The target was bacterial 6-carboxy-5,6,7,8-tetrahydropterin synthase.

Target sequence: MEIYKDFSFDSAHFLPHVPEGHKCKNMHGHTYRLRVFVKGERHPHLGWIMDFKELKDIINPLIDQLDHKLINDIKGLENPTAENITVWIWDNIKPLLSNLSKIELYETPTTGVIYNGE

Starting antibody Fv, numbered sequentially along each chain: VH: EVQLLESGGGLVQPGGSLRLSCAASGFTFDDYAMSWVRQAPGKGLEWVSSINGYGYNTYYADSVKGRFTISRDNSKNTLYLQMNSLRAEDTAVYYCARGLDKFVYMNRGFGVWGQGTTVTVSS VL: QAVLTQPASLSASPGASASLTCTLRSGFKVSEYAIYWYQQKPGSPPQYLLRYYSDSSKQQGSGVPSRFSGSKDASANAGILLISGLQSEDEADYYCMIEENLVHVFGGGTKLTVL

Folding the sequences together gives this model.
């Protein structure tokens, strides 16, 4: 059984390695949507896999590092493609949340990255 | 200075019971999940049990499940381990351990360790 | 079968490097786990050294010299603790640990001798 919680953050970035004249080479912003999935068995007494407040408390500090920031200023995200941001988010959550099973990062309502650590 | 001090170890016969205590000082105790980790003589480390800072969420190694009960009293800054139906293989030094970071829900590694208390289960 | 396997002993000379391995059992992929490392000297409790998940997600323990570092060998399905510039005080038992489904699993430990 999986549970999930959605988060959002507003960030700016630019893609330094795209060809000259490409629009993404200029600084621009997105409202990112992050879905975090946790997989496990229900607790026999409490009835949940984990408290959603616990999930929020694990993720919110990472959201605060991204929200209202230029992502290119973050160490390890100097080339902040959606894919690279997704891997960076995973790498910073997984050590703190052993039951993390999948994340989805959306730059727009119709475009996103799905990642499960592979 | 952050300190953890275990007590309540001793010699006990198989099938007996023992209650370990761990007195915590130098940090806000209820902000942290806590654990017990044991080490049999000449052997490696074995995680035994963990409890969240609120005291309601507990985890046990399969080797102790149903026999051991972890608890805490946040008003006394004290962690407990009730050990029932003790066996010879429970003979070990028992360490009280705290996580690396302030986190109420679970240990994220073990950054602070007590000195340990010795439990010997022998006829 | 043990989840984490460490060699029982390892010897190395002062000033050399030691590479301590922590191999995960089949069915566990090292890429999915943070590897925690602990040092234990005789008569003392363990001490936290470091955690390694990836180059972008790692943590050095407070006061732990930079000559201690973590890495992974995906082809061997192993976490690695590298100790460079070995000193006599590095002679100790070393344990790896992972967290799986909110529980903790230790390796059997490696006794490092500095000769």
């Amino acid at each position: 059984m999986e549970i999930y919680k959605d988060f959002s953050f507003d960030s700016a970035h630019f893609l330094p390695h795209v060809p000259e004249g490409h629009k993404c080479k200029n600084m621009h912003g997105h409202t990112y949507r992050l879905r975090v999935f946790v997989k496990g068995e229900r607790h026999p007494h409490l009835g949940w896999i984990m408290d959603f407040k616990e999930l929020k408390d694990i993720i919110n500090p990472l959201i605060d590092q991204l929200d209202h920031k230029l992502i290119n200023d973050i160490k390890g995200l100097e080339n902040p493609t959606a894919e690279n941001i997704t891997v960076w988010i995973w790498d910073n959550i997984k050590p703190l949340l052993s039951n993390l099973s999948k994340i989805e990062l959306y730059e727009t309502p119709t475009t996103g990255v799905i990642y499960n650590g592979e | 200075e952050v300190q953890l001090l275990e007590s309540g170890g001793g010699l006990v016969q198989p099938g007996g019971s023992l209650r370990l205590s761990c007195a915590a000082s130098g940090f806000t105790f209820d902000d942290y999940a806590m654990s017990w980790v044991r080490q049999a003589p000449g052997k490696g480390l074995e995680w035994v049990s963990s409890i969240n800072g609120y005291g309601y969420n507990t985890y046990y190694a399969d080797s102790v499940k149903g026999r051991f009960t972890i608890s805490r009293d946040n008003s006394k800054n004290t962690l407990y381990l009730q050990m029932n139906s003790l066996r010879a293989e429970d003979t070990a030094v028992y360490y009280c351990a705290r996580g690396l970071d302030k986190f109420v829900y679970m240990n994220r590694g073990f950054g602070v360790w007590g000195q340990g208390t010795t439990v010997t289960v022998s006829s | 079968q043990a989840v984490l396997t460490q060699p029982a002993s390892l010897s190395a000379s002062p000033g050399a490097s030691a590479s301590l391995t922590c191999t995960l059992r089949s069915g566990f992929k090292v890429s999915e786990y943070a590897i925690y490392w602990y040092q234990q000297k005789p008569g003392s409790p363990p001490q936290y050294l470091l955690r390694y998940y990836s180059d972008s997600s790692k943590q050095q323990g407070s006061g732990v010299p930079s000559r201690f570092s973590g890495s992974k060998d995906a082809s061997a399905n192993a976490g690695i603790l590298l100790i460079s510039g070995l000193q006599s005080e590095d002679e100790a038992d070393y344990y790896c640990m992972i967290e799986e489904n909110l529980v903790h699993v230790f390796g059997g430990g490696t006794k490092l001798t500095v000769l």

All structures and binding effects described here were computed, and none was measured.

## Variant 1: light-chain S57D

The light-chain replacement S57D was expected to hurt binding severely. In CDR-L2, the serine had rested against target D91 and hydrogen-bonded to its backbone. With aspartate, no reliable complex emerged, plausibly because two negative charges would have been forced together.

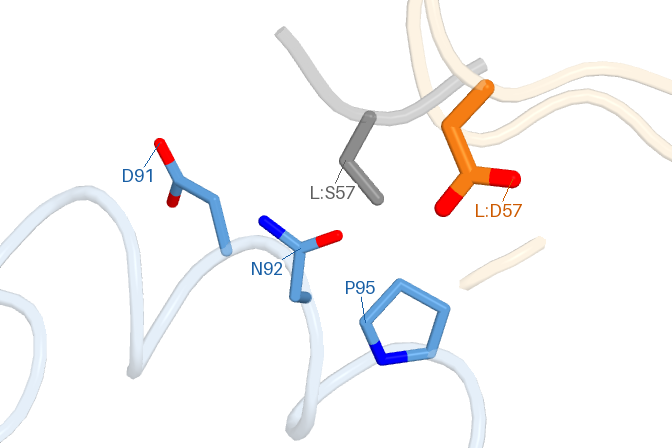
Light-chain S57D beside target D91, N92 and P95, with the old side chain gray, the new one orange and target residues blue. Each close-up shows one of several predicted models, with close polar atoms joined by dashes; a bond that most other predictions lack is treated as absent in the text.

## Variant 2: heavy-chain R108L

Heavy-chain R108L left computed binding about the same. Both side chains at this CDR-H3 position touched target L96. The light-chain S56 backbone gained a hydrogen bond to target N92, while heavy-chain F103 and Y105 lost contact with target I58 and D57, respectively. These changes may have offset each other, and the starting sequence remained the working design.

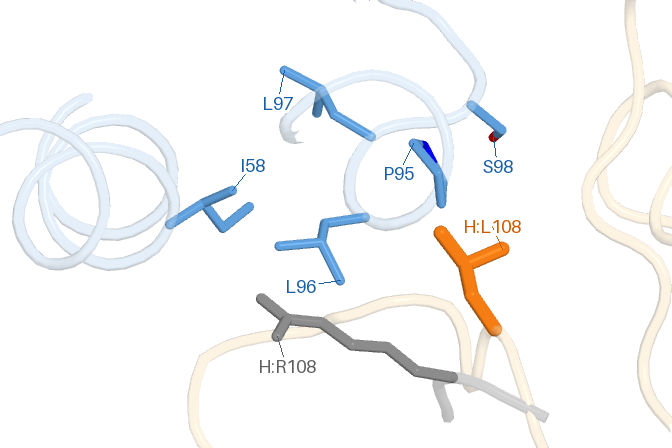
Heavy-chain R108L with target I58, P95 and L96.

## Variant 3: light-chain S54N

With light-chain S54N, computed binding went down sharply. The CDR-L2 serine had hydrogen-bonded to target D91, whereas the variant could not be placed with confidence. Asparagine also forms hydrogen bonds, so the serine's short reach probably mattered.

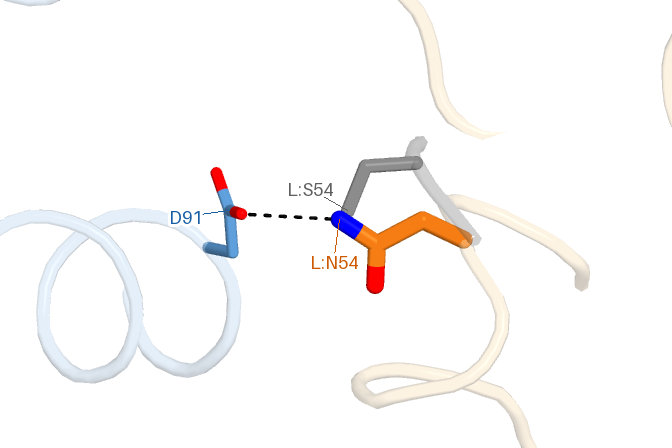
Light-chain S54N with target D91.

## Variant 4: heavy-chain M106F

Heavy-chain M106F was strongly disfavored by the calculation. The CDR-H3 methionine had only grazed target E54 and L96, yet replacing it left the binding geometry uncertain. A rigid ring may not have fitted where a flexible chain did.

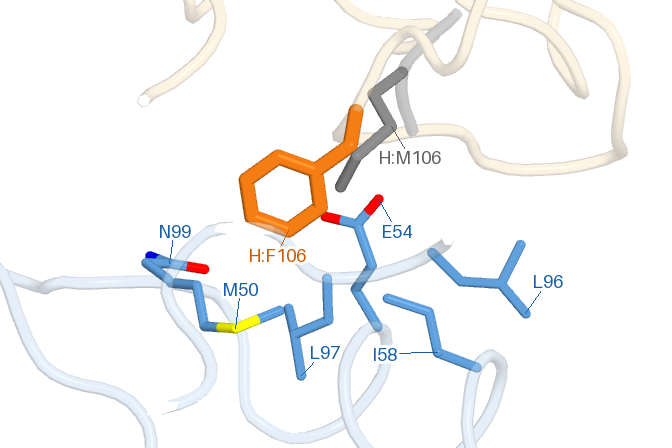
Heavy-chain M106F with target M50, E54, L96 and N99.

## Variant 5: light-chain S56P

Light-chain S56P was expected to give a weaker binder. Proline removed a hydroxyl at a position that had hydrogen-bonded to target D91, and no dependable binding mode was found. Its ring may also have strained the CDR-L2 backbone.

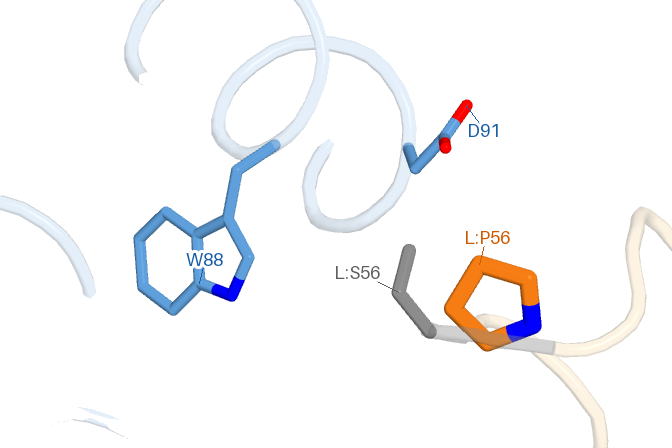
Light-chain S56P with target W88 and D91.

## Variant 6: heavy-chain R108V

With heavy-chain R108V, computed binding went up, and this variant became the working design. Valine kept the contact with target L96. Heavy-chain Y54 gained a hydrogen bond to target K53, heavy-chain Y105 traded target D57 for M50 and I58, and heavy-chain F103 left target I58. Since leucine had brought no gain, removing the charge seemed insufficient. The smaller, β-branched valine may have let CDR-H3 settle differently.

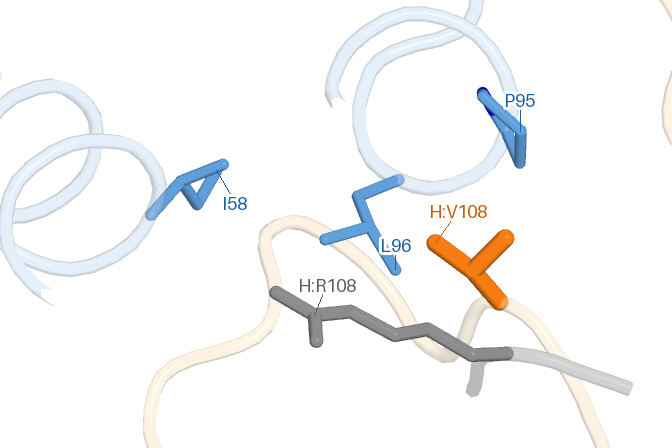
Heavy-chain R108V with target I58, P95 and L96.

## Variant 7: heavy-chain F103W

The calculation disfavored heavy-chain F103W. In the working design, this CDR-H3 phenylalanine lay against target D57. Tryptophan kept that contact and also reached target P61, but heavy-chain Y105 lost its packing with target L97. The larger ring perhaps disturbed the rest of the loop.

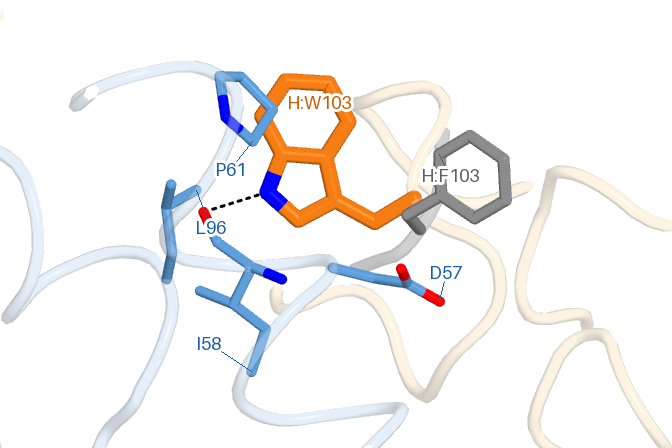
Heavy-chain F103W with target D57, I58 and P61.

## Variant 8: heavy-chain N52T

The heavy-chain N52T variant was expected to be a much weaker binder. The CDR-H2 asparagine had touched and hydrogen-bonded to target E54, while threonine made no lasting contact, probably for lack of reach. Heavy-chain Y54 lost its bond to target K53, and heavy-chain Y105 left target M50 and I58. New contacts from heavy-chain Y56 to target H43 and L46 evidently did not compensate.

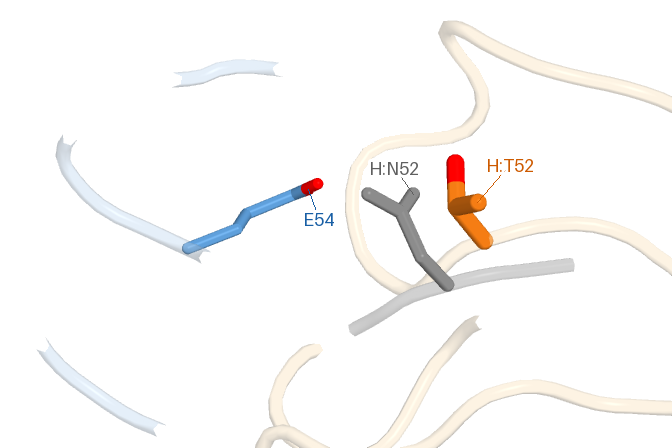
Heavy-chain N52T with target E54.

## Variant 9: light-chain R51I

Light-chain R51I sent computed binding far down. Although a framework residue, the arginine had packed against target P95, and with isoleucine the model found no convincing complex. The shorter, branched side chain may have been unable to cover that proline.

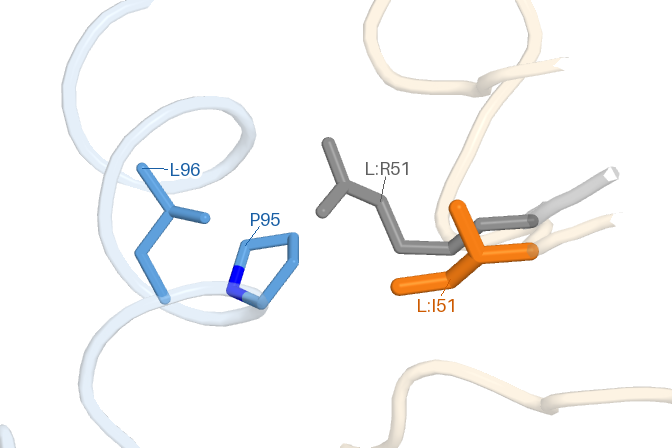
Light-chain R51I with target P95 and L96.

## Variant 10: heavy-chain V104R

Heavy-chain V104R was expected neither to help nor to hurt, and was not kept. The CDR-H3 valine had lightly brushed target I58 and L96, whereas arginine lay near the similarly charged target K53. Flexibility in both long side chains may have softened the repulsion.

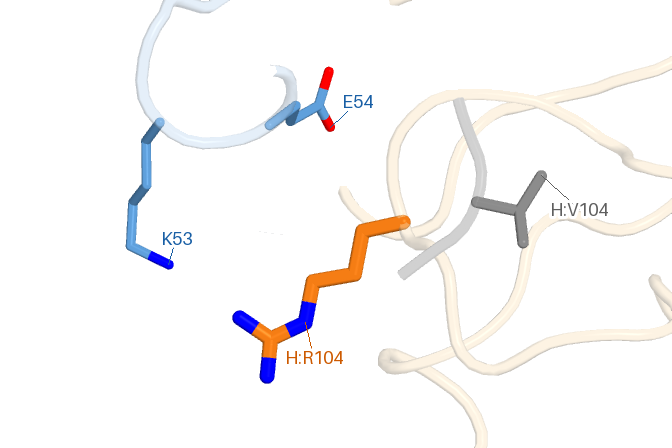
Heavy-chain V104R with target K53 and E54, the old binder superimposed on the new pose.

## Variant 11: light-chain S57T

The calculation heavily disfavored light-chain S57T. Serine had hydrogen-bonded to the backbone of target D91 and nestled against D91 and N92. Threonine retained a hydroxyl, but no trustworthy pose resulted. Together with the aspartate result, this suggested a site with little room beyond serine.

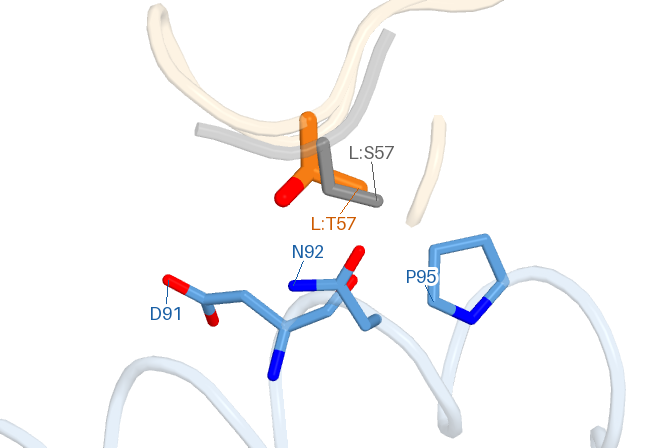
Light-chain S57T with target D91, N92 and P95.

## Variant 12: light-chain L102G

Light-chain L102G was expected to help, and joined heavy-chain R108V in the working design. The CDR-L3 leucine had made only glancing contact with target S98, and glycine had no persistent partner. However, hydrogen bonds appeared from heavy-chain N107 to the target P95 backbone and from the light-chain N101 backbone to target S98. Removing bulk or adding flexibility may have allowed these bonds, which apparently outweighed lost packing of heavy-chain Y56 with target W48 and heavy-chain Y105 with target I58 and L97.

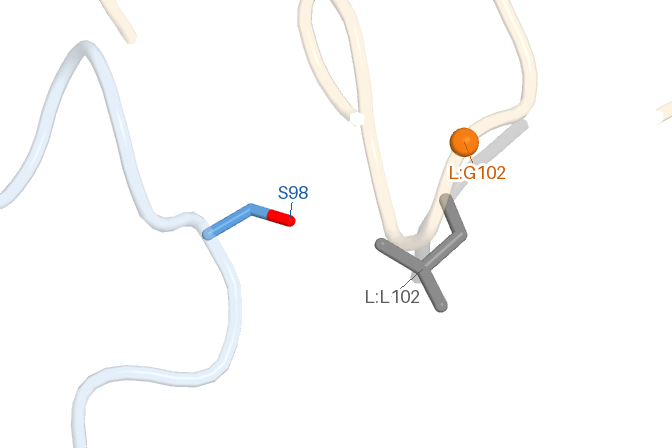
Light-chain L102G with target S98.

## Variant 13: light-chain A34Y

Computed binding went down steeply with light-chain A34Y. The CDR-L1 alanine had set its methyl group against target P95, and the tyrosine variant had no well-defined placement. The large ring probably crowded a close fit.

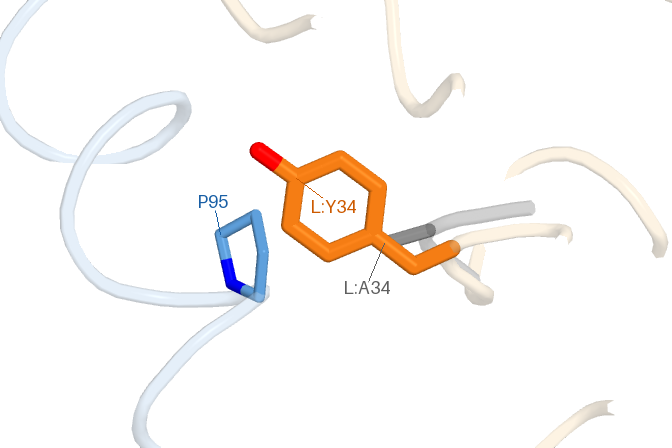
Light-chain A34Y with target P95.

## Variant 14: light-chain Y53R

Light-chain Y53R was expected to produce a far weaker binder. This CDR-L2 tyrosine had hydrogen-bonded to target W90 and lain across W90, D91, K94 and P95. Arginine yielded no credible complex, presumably because it could not reproduce the ring's broad fit on this helical surface.

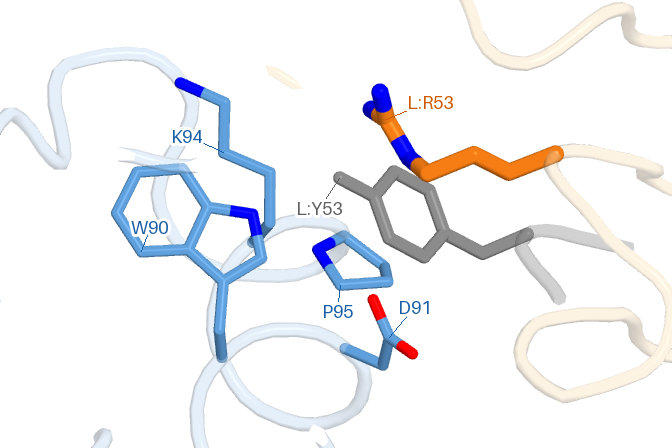
Light-chain Y53R with target W90, D91, K94 and P95.

## Variant 15: heavy-chain Y56D

Heavy-chain Y56D was disfavored by the calculation. At this CDR-H2 position, tyrosine and aspartate both merely skimmed target L46, so the contacts did not explain the decline.

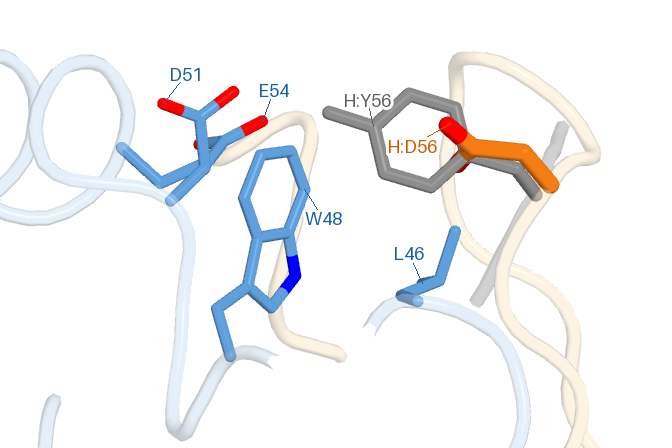
Heavy-chain Y56D with target L46, W48, D51 and E54.

## Variant 16: heavy-chain Y56G

Heavy-chain Y56G was expected to hurt. The faint contact with target L46 persisted, but heavy-chain N107 lost its hydrogen bond to the target P95 backbone. Because both aspartate and glycine fared worse, the ring may have supported the interface indirectly.

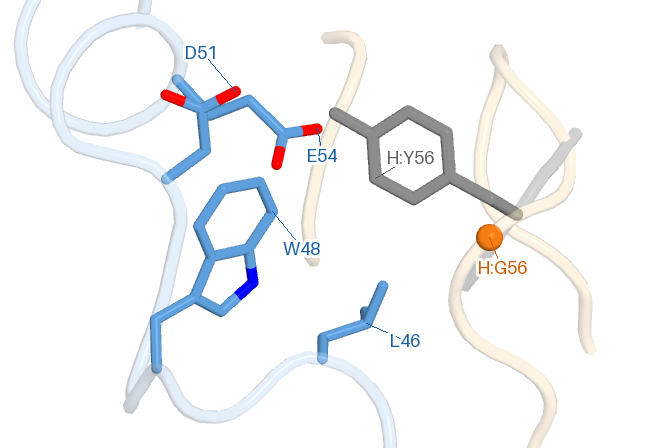
Heavy-chain Y56G with target L46, W48, D51 and E54.

## Variant 17: heavy-chain Y54R

The heavy-chain Y54R variant was expected to be a stronger binder and became the working design. The CDR-H2 tyrosine had hydrogen-bonded to target K53 and packed against target E54. Arginine kept only the packing. Its positive charge may have suited the acidic E54, although no salt bridge was seen.

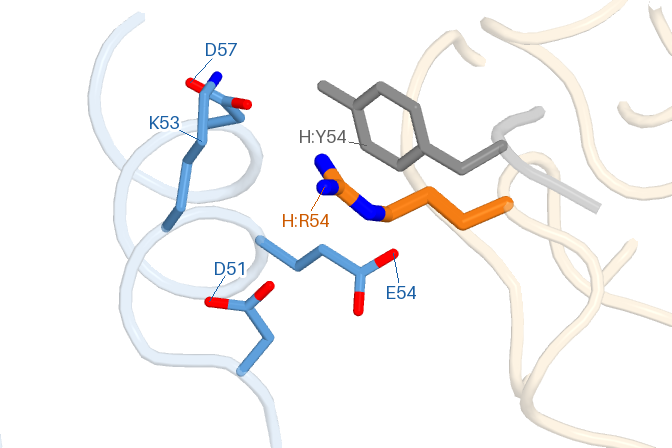
Heavy-chain Y54R with target D51, K53, E54 and D57.

## The resulting design

The best design overall carried heavy-chain Y54R/R108V and light-chain L102G. It was expected to be a much stronger binder than the start, and its interface was modelled with confidence.

Final sequence: VH: EVQLLESGGGLVQPGGSLRLSCAASGFTFDDYAMSWVRQAPGKGLEWVSSINGRGYNTYYADSVKGRFTISRDNSKNTLYLQMNSLRAEDTAVYYCARGLDKFVYMNVGFGVWGQGTTVTVSS VL: QAVLTQPASLSASPGASASLTCTLRSGFKVSEYAIYWYQQKPGSPPQYLLRYYSDSSKQQGSGVPSRFSGSKDASANAGILLISGLQSEDEADYYCMIEENGVHVFGGGTKLTVL

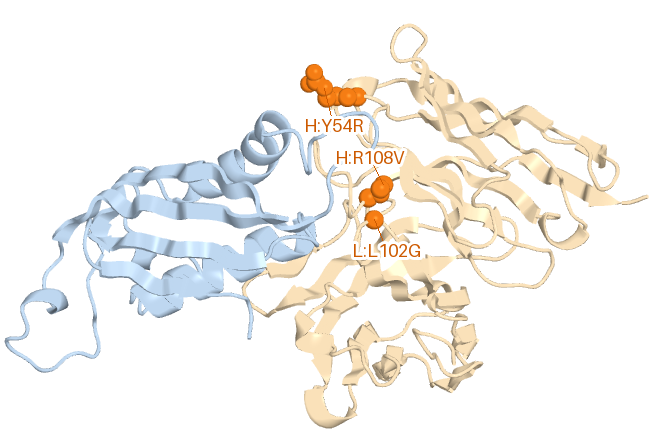
The whole final complex, with the target pale blue, the binder pale orange and side chains that differ from the start as orange spheres.

## What the target wanted from a binder

The predictions favored a close light-chain fit over the target surface from W90 to P95. This meant small serines at light-chain 54, 56 and 57 hydrogen-bonding to target D91, the aromatic light-chain Y53 across the helical surface, and light-chain A34 and R51 against target P95. Every replacement tried at these positions was disfavored, even serine to threonine.

Around target E54, they favored a hydrogen-bonding asparagine at heavy-chain 52 and arginine at 54, with tyrosine retained at 56. Heavy-chain F103, V104 and Y105 covered target M50, E54, D57, I58 and L96, though heavy-chain 104 also tolerated arginine. Compact residues were preferred at heavy-chain 108 (valine) and light-chain 102 (glycine), the latter accompanied by hydrogen bonds from other residues to target P95 and S98.

The calculations argued against larger rings at heavy-chain 103, a ring at heavy-chain 106 or light-chain 34, and added bulk, negative charge or proline among the serines facing target D91.